# Shaping a minibinder against a bacterial gamma carbonic anhydrase family protein

Target sequence: MKKRIHPSAQIADGVIIEDDVYIGPFCIIGYPAEHKGHWNPEHQFGQVNDHTVVIKKGTILTGHVTIDAGTVRDTVIGEKCFIMKSAHIGHDAIIGGNSIISPHAIIGGHCEIGLNVNFGMGSIIHQRAKVPDECMIGMGAIITKKTDMWKGGIFVGNPAYFLRQNKK

Starting minibinder, 70 residues: GEDIERSPVVQDLARRMRDHLGEDPEERVRRFNEAWAAVRERFGDRTRDAFRAAGLETQEEVLEALRRLA

Backbone model:
């Protein structure tokens, strides 16, 4: 199975990329967490962590996607995700398969994202949030600690709230 | 089951939702969000645990369980 990695992508040593992954131009993958204790400018490109990024089979990063290496576990992108330009995936995040992450969406560190989750453009997910399977996060929505999340729910607003069940 | 019926979390939520279970869907969601926030203020993370152990993952599933208690 073949990997398609654009030559302009910057992929740190140790990143694990499974078969059929596409990585578009100007992605930055596996560099240190955005955490002061994990940055040492005296090391090559600031890399000091023992954990990496795993990108599972069939996932597409369309370009200009940033994914930080983990601090206490690998950052993991599930199978067949579609991650669009300027999205950011924080350190230690676990992203369930078949999820769609729209442009400029920001997933905070340590987030646990379920299967088949759709993140609207410019949505922001607070660190350590747990997003259940099949959720739809509205454009510009801000998921906070106070957002009570439900499988298959639609969440909107800042702070985000459950609007309704996503009808099948 | 029987364990969910004895939970203080479930009983508090059932009490708060008793008069709202027959409301139209949009109003019921608003009432549920308010009731759930109040129960979570009282019981913290145990609020979600009470229903997760029973496999209840959506608002609709929780509402159906509450109807069985009524």
């Amino acid at each position: 199975m073949k990997k398609r990695i654009h030559p302009s992508a910057q992929i740190a040593d140790g990143v694990i990329i499974e078969d059929d992954v596409y990585i578009g131009p100007f992605c930055i993958i596996g560099y240190p967490a955005e955490h002061k204790g994990h940055w040492n400018p005296e090391h090559q490109f600031g890399q000091v962590n023992d954990h990496t990024v795993v990108i599972k089979k069939g996932t597409i990063l369309t370009g200009h996607v940033t994914i930080d290496a983990g601090t206490v576990r690998d950052t993991v992108i599930g199978e067949k995700c579609f991650i669009m330009k300027s999205a950011h995936i924080g350190h230690d995040a676990i992203i369930g398969g078949n999820s769609i992450i729209s442009p400029h969406a920001i997933i905070g560190g340590h987030c646990e994202i379920g299967l088949n989750v759709n993140f609207g453009m410019g949505s922001i997910i607070h660190q350590r949030a747990k997003v259940p399977d099949e959720c739809m996060i509205g454009m510009g929505a801000i998921i906070t600690k106070k957002t009570d999340m439900w499988k298959g729910g639609i969440f909107v607003g800042n702070p985000a709230y459950f609007l309704r069940q996503n009808k099948k | 089951g029987e364990d969910i019926e004895r939970s203080p979390v479930v009983q508090d939520l059932a009490r708060r939702m008793r008069d709202h279970l027959g409301e139209d869907p949009e109003e019921r969601v608003r009432r549920f969000n308010e009731a759930w926030a109040a129960v979570r203020e009282r019981f913290g993370d145990r609020t979600r645990d009470a229903f997760r152990a029973a496999g209840l993952e959506t608002q609709e599933e929780v509402l159906e369980a509450l109807r069985r208690l009524a």

The target is a bacterial protein of the gamma carbonic anhydrase family, and the site lies near its C-terminus. A loop presents the aromatic W150 among K146, D148, M149 and K151, while F162 and Q165 lie in strand structure nearby. The binder meets this surface with helices 3, 4 and 5 and the loop leading into helix 5.

All structures and outcomes here are computed predictions of binding, with no measurement behind them. Each candidate is made from, and compared with, the parent sequence, meaning the best design so far.

## The aromatic surface at W150 and F162

The first candidate is V29I/E57N. Binder V29, on helix 3, rests against target F162, while binder E57, in the loop, holds target K151 through a salt bridge and a hydrogen bond between backbones. The pair underperforms in silico and yields no reliable model of the complex. Extra bulk or lost charge could be responsible.

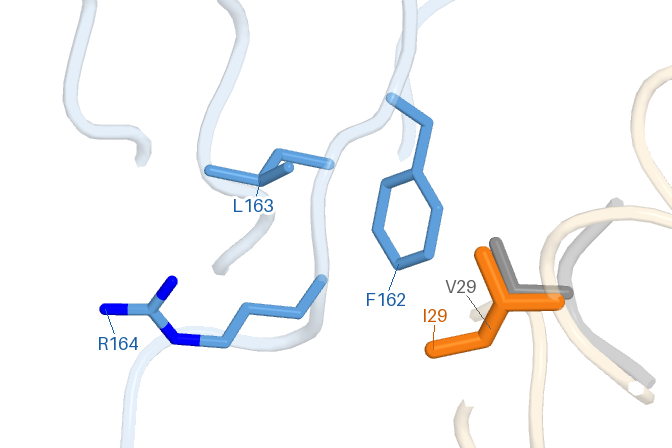
V29I near target F162, L163 and R164, with the old side chain gray, the new one orange and target residues blue. Dashes in these pictures mark polar contacts in a single prediction; the description keeps to bonds found in a majority of the models.

W36H replaces a helix 3 tryptophan that lies against target D148 and W150 and hydrogen-bonds to D148. This candidate ranks worse, and its placement is uncertain. Histidine can still donate a hydrogen bond, so the loss of tryptophan's broad surface is a plausible cause.

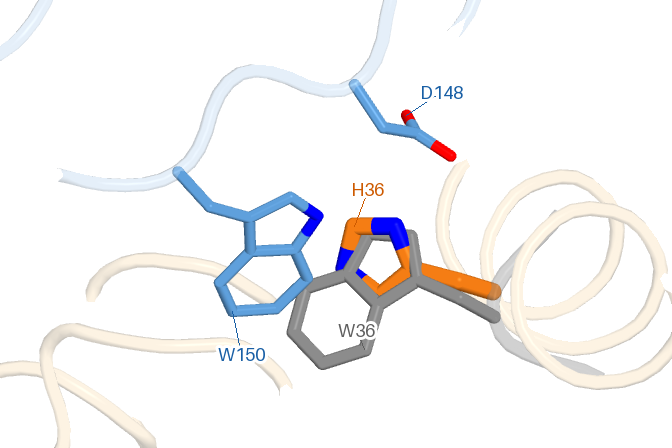
W36H beside target D148 and W150.

W36R/Q59L changes the same tryptophan together with Q59, a helix 5 residue that touches target W150 and F162. It ranks worse than the parent sequence, with no dependable binding geometry. Arginine could in principle pair with D148, but may be a poor substitute for an aromatic ring. Its effect cannot be separated from that of leucine.

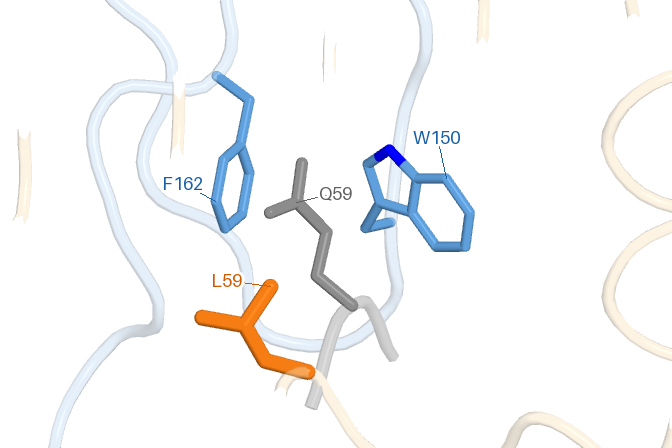
Q59L near target W150 and F162, with the variant overlaid on the parent's pose.

V29Y puts a large aromatic side chain in place of the valine that meets target F162. The mutant underperforms in silico, and its contacts are unresolved. Both isoleucine and tyrosine are larger than valine, which suggests that room here is limited.

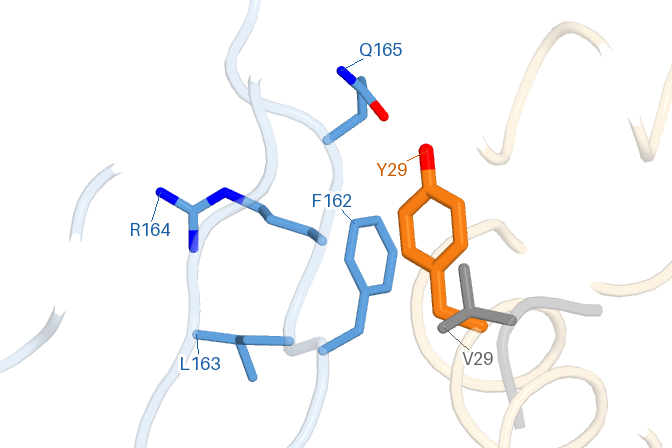
V29Y beside target F162, L163, R164 and Q165.

## The polar rim from D148 to K151

T58Q lengthens a binder loop residue that sits against target K151 and Q165. The result ranks worse and cannot be placed reliably on the target. A long, flexible glutamine may support the loop less well than a compact, branched threonine.

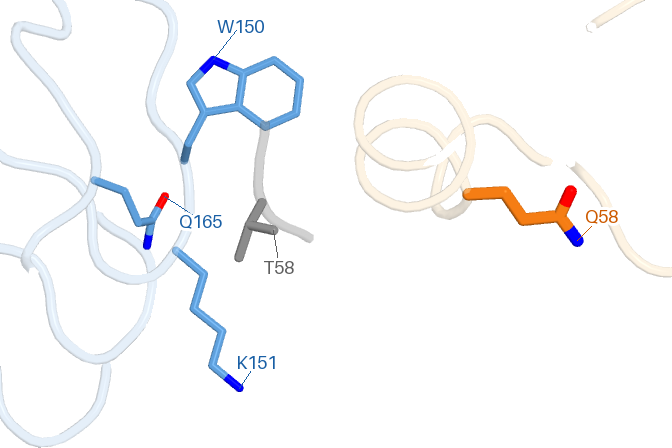
T58Q near target W150, K151 and Q165, superimposed on the parent's pose.

R48K alters a helix 4 arginine that forms a salt bridge with target D148 and a hydrogen bond to the M149 backbone. The ranking is essentially unchanged, and the parent sequence is retained. Lysine keeps the backbone bond and trades the salt bridge for contact with W150, so that particular ion pair appears replaceable.

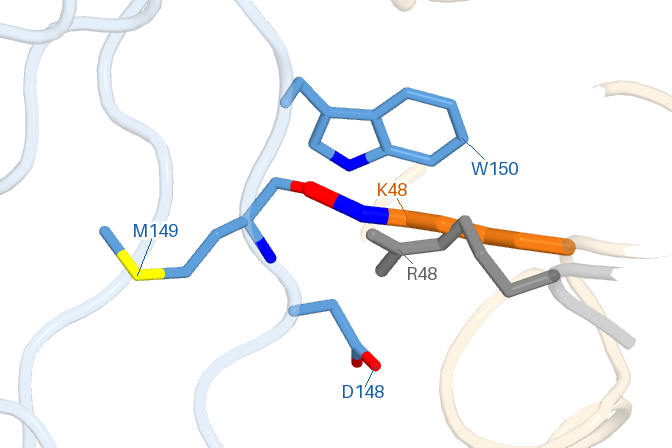
R48K beside target D148, M149 and W150.

R48T/V62M shortens that arginine and enlarges V62, which touches target W150 from helix 5. In silico, the combination underperforms. No trustworthy complex emerges, but threonine may fall short of the target loop, or methionine may crowd W150.

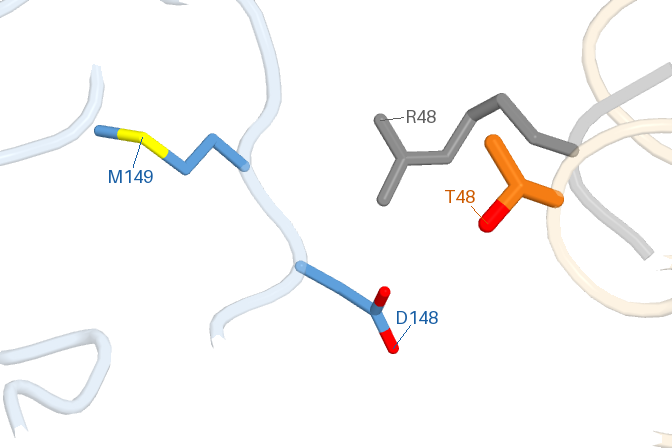
R48T near target D148 and M149.

## Where the binder helices surround the aromatic rings

Q59Y exchanges the glutamine lying against target W150 and F162 for tyrosine. It outperforms the starting design by a wide margin in silico and becomes the parent sequence.

Y59 keeps the F162 contact, gives up W150 and makes a backbone hydrogen bond to target Q165. Elsewhere, binder R48 gains contact with W150, while binder R40 loses its hydrogen bond to the target K146 backbone. A rigid ring probably complements F162 better than a flexible amide does. Because this mutation is made alone, the gain can be assigned to it.

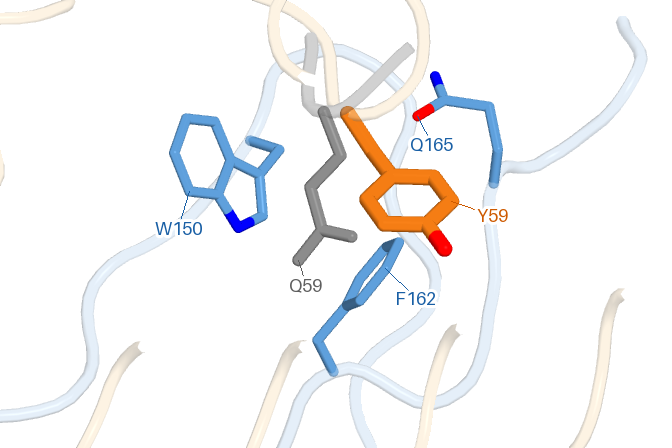
Q59Y among target W150, F162 and Q165.

F32M/N33G changes neighbors on helix 3, where F32 touches target W150 and N33 hydrogen-bonds to the F162 backbone. The candidate ranks far worse than its Y59 parent, with no well-defined pose. It removes both an aromatic ring and a hydrogen-bonding side chain, and glycine tends to destabilize helices. Any of these could contribute.

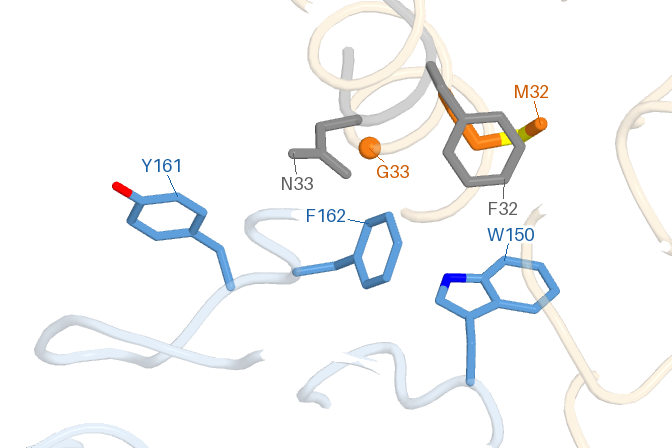
F32M/N33G near target W150, Y161 and F162.

In R48Y/E57D, the original arginine touches target D148 and W150 and bonds to the M149 backbone, while the glutamate pairs with K151. This variant underperforms heavily in silico, leaving its contacts uncertain. Tyrosine may fit poorly where flexible, positive arginine and lysine are accepted, and aspartate may be too short for the salt bridge.

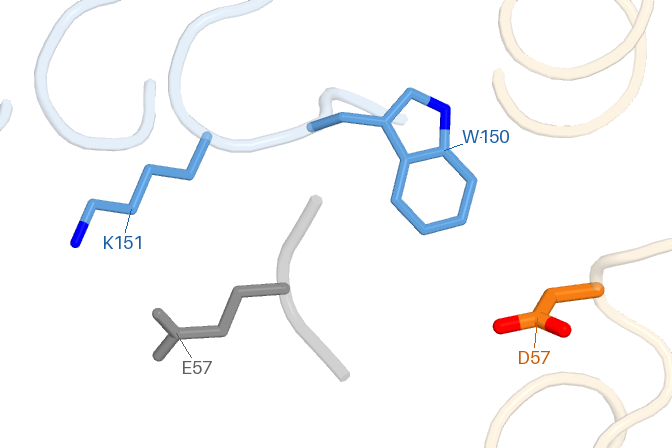
E57D near target W150 and K151, with the variant placed in the parent's pose.

F32S/R40N replaces the ring beside target W150 and the helix 3 arginine that lies along K146 and forms a salt bridge with D148. It ranks far worse, and no convincing arrangement is predicted. The cost could come from lost nonpolar surface, lost charge pairing or both.

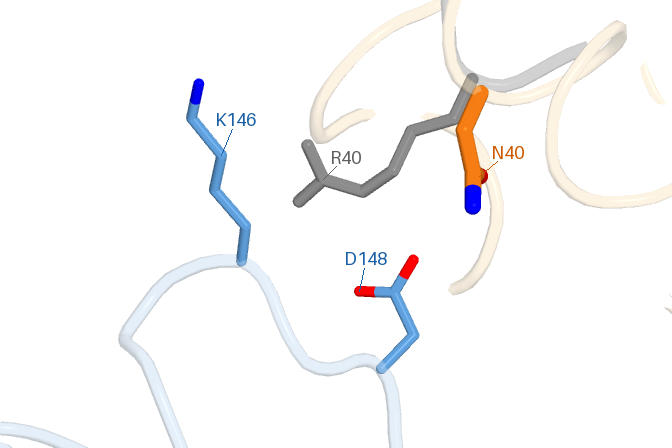
R40N near target K146 and D148, overlaid on the parent's pose.

E57D/Y59Q shortens the acidic partner of target K151 and returns the tyrosine at F162 and Q165 to glutamine. Against the parent sequence, it ranks far worse. D57 keeps the backbone bond to K151 but lacks the salt bridge, Q59 again touches W150 and F162, and binder R48 loses contact with D148. Undoing Q59Y probably explains much of the drop, though the shorter acid may add to it.

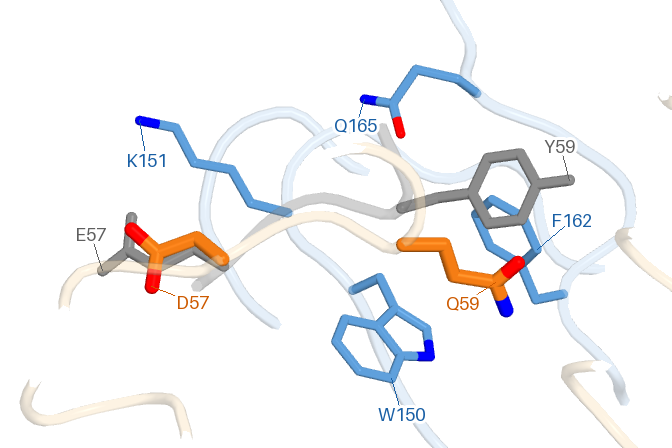
E57D/Y59Q with target W150, K151, F162 and Q165.

V62R introduces a long, charged side chain where valine meets target W150. The candidate underperforms sharply in silico. There is no reliable pose to inspect, but this result and the earlier methionine variant are consistent with a tight space suited to a small nonpolar residue.

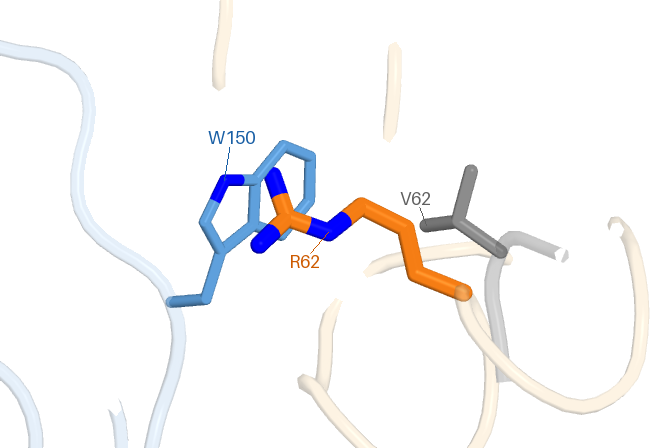
V62R beside target W150, superimposed on the parent's pose.

## The supporting helices and the edges of the site

E5L/T47V changes residues in binder helices 1 and 4, neither of which makes a persistent contact with the target. It ranks far better, and both mutations join Y59 in the parent sequence.

L5 and V47 also lack lasting target contacts, yet the interface shifts. Binder R40 regains its bond to the K146 backbone, and binder E60 gains a backbone hydrogen bond to Q165. Meanwhile, binder W36 loses its bond to D148, and R48 loses its D148 contact and M149 bond. These exchanges do not clearly explain the gain. The more hydrophobic residues may improve the binder's own packing, but neither can be credited individually.

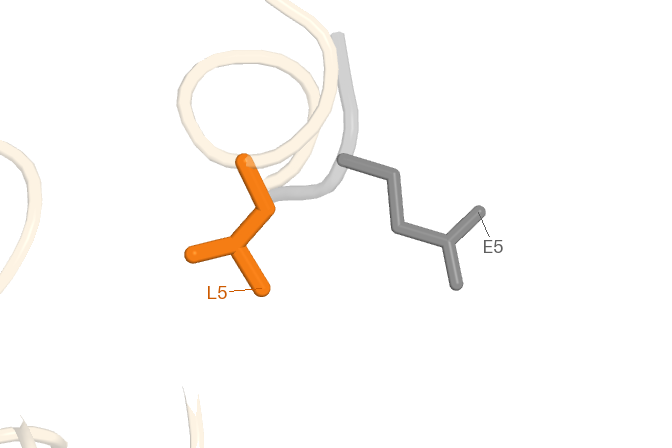
E5L, with the earlier binder overlaid on the new pose and no target residue near enough to draw.

W36A/T58S trims the binder side chains that now rest against target W150 and K151, respectively. The pair ranks far worse than the updated parent. A36 only grazes D148, and S58 merely brushes W150, K151 and Q165. Binder R40 also loses its packing against D148, E57 its salt bridge, and E60 its backbone bond to Q165. Removing bulk seems to loosen neighboring contacts as well.

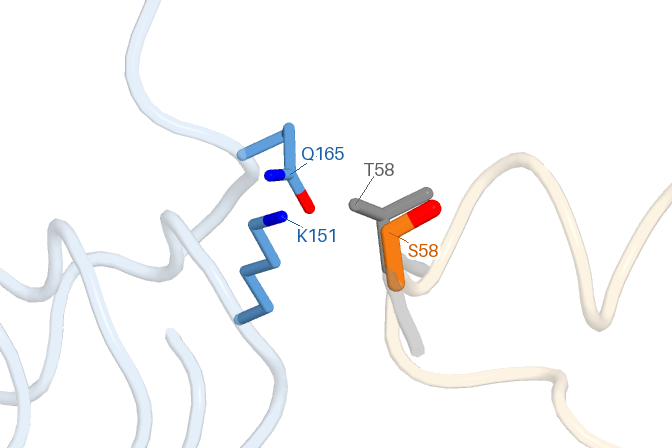
T58S near target K151 and Q165.

N33H/E60N alters the asparagine bonded to the target F162 backbone and the helix 5 glutamate that meets Q165 through packing and a backbone bond. It underperforms in silico. H33 touches D148 and F162 and hydrogen-bonds to W150, N60 adds a bond to Q165, and binder W36 bonds to D148 again. However, the bond to the F162 backbone disappears, and binder R40 releases K146. The new contacts may be worth less than those they displace.

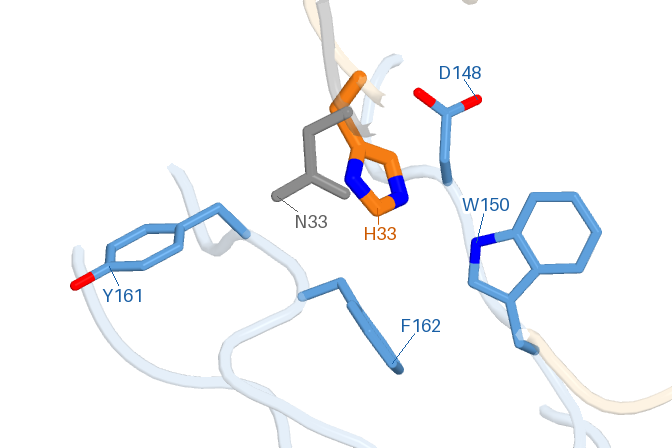
N33H among target D148, W150, Y161 and F162.

R52Y/T58S replaces a helix 4 arginine bonded to the target M149 backbone, along with the threonine against K151. This candidate ranks far worse. Y52 preserves the M149 bond and adds contact with W150, but S58 makes only glancing contacts, and the binder loses the E57 salt bridge and the E60 backbone bond. Both T58S candidates share these losses, which implicates threonine's methyl group without isolating its role.

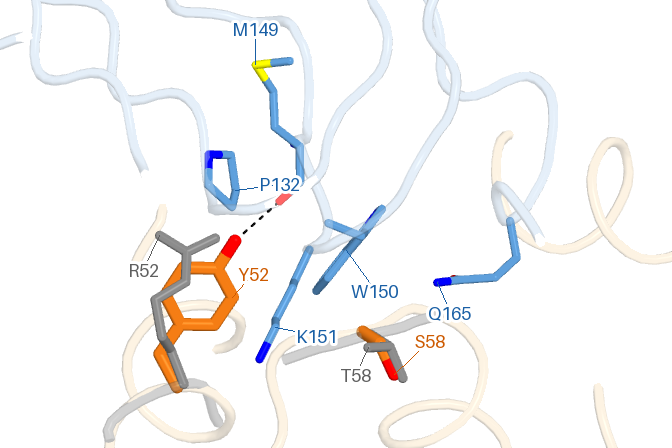
R52Y/T58S with target P132, M149, W150, K151 and Q165.

F32Y adds a hydroxyl to the binder ring that touches target W150. In silico it underperforms by a large margin, and the complex is no longer well defined. A likely explanation is a snug, nonpolar environment that offers the hydroxyl neither room nor a partner.

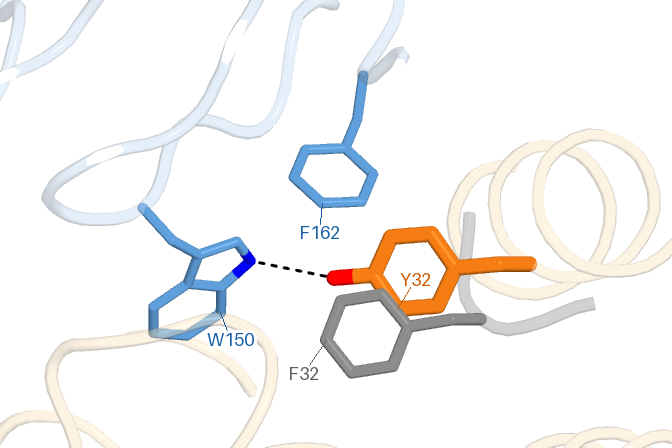
F32Y beside target W150 and F162.

A37I/E57I enlarges a helix 3 alanine that scarcely reaches target D148 and replaces the glutamate paired with K151. The result ranks far worse. I37 remains peripheral, while I57 keeps the backbone bond and contact with K151 but cannot form a salt bridge. Binder R48 gains a salt bridge to D148, as R40 loses its packing there and E60 its backbone bond to Q165. The missing charge at 57 is a plausible cause, although I37 may contribute.

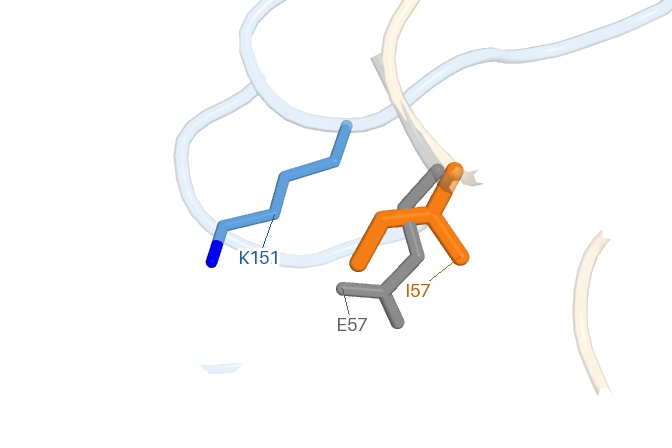
E57I beside target K151.

## The interface as a whole

The best design carries E5L/T47V/Q59Y and ranks far better in silico than the starting minibinder.

Final sequence: GEDILRSPVVQDLARRMRDHLGEDPEERVRRFNEAWAAVRERFGDRVRDAFRAAGLETYEEVLEALRRLA

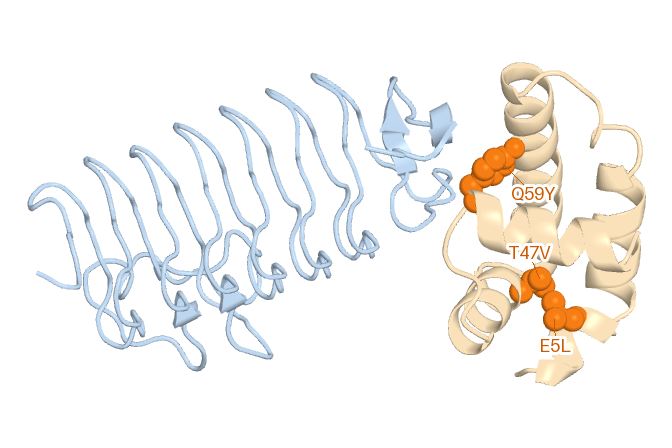
The final complex, with the target pale blue, the binder pale orange and the side chains of E5L/T47V/Q59Y as orange spheres.

The predictions favor a closely fitted, largely nonpolar surface over the target's aromatic pair. Binder F32, W36 and V62 cover W150, while V29 and Y59 meet F162. Aromatic rings suit positions 32, 36 and 59, with tyrosine at 59 giving the clearest single gain, and compact valines suit 29 and 62.

Around that center, the favored binder matches the target's charges and exposed backbone. R40 pairs with D148 and bonds to the K146 backbone, and E57 pairs with K151, with T58 alongside. N33 and R52 bond to the backbones of F162 and M149, and E60 meets Q165. Position 48 appears to suit a long, positive side chain, since lysine matches arginine in the starting design. Away from the target, the nonpolar pair L5 and V47 is favored.

The predictions argue against a hydroxyl on F32, a smaller ring at 36, a bulky residue at 29 and arginine at 62. Paired mutations suggest, less firmly, that shortening or neutralizing E57 and trimming T58 should also be avoided. Added contacts alone are a poor guide to predicted binding, so each should be weighed against what it displaces.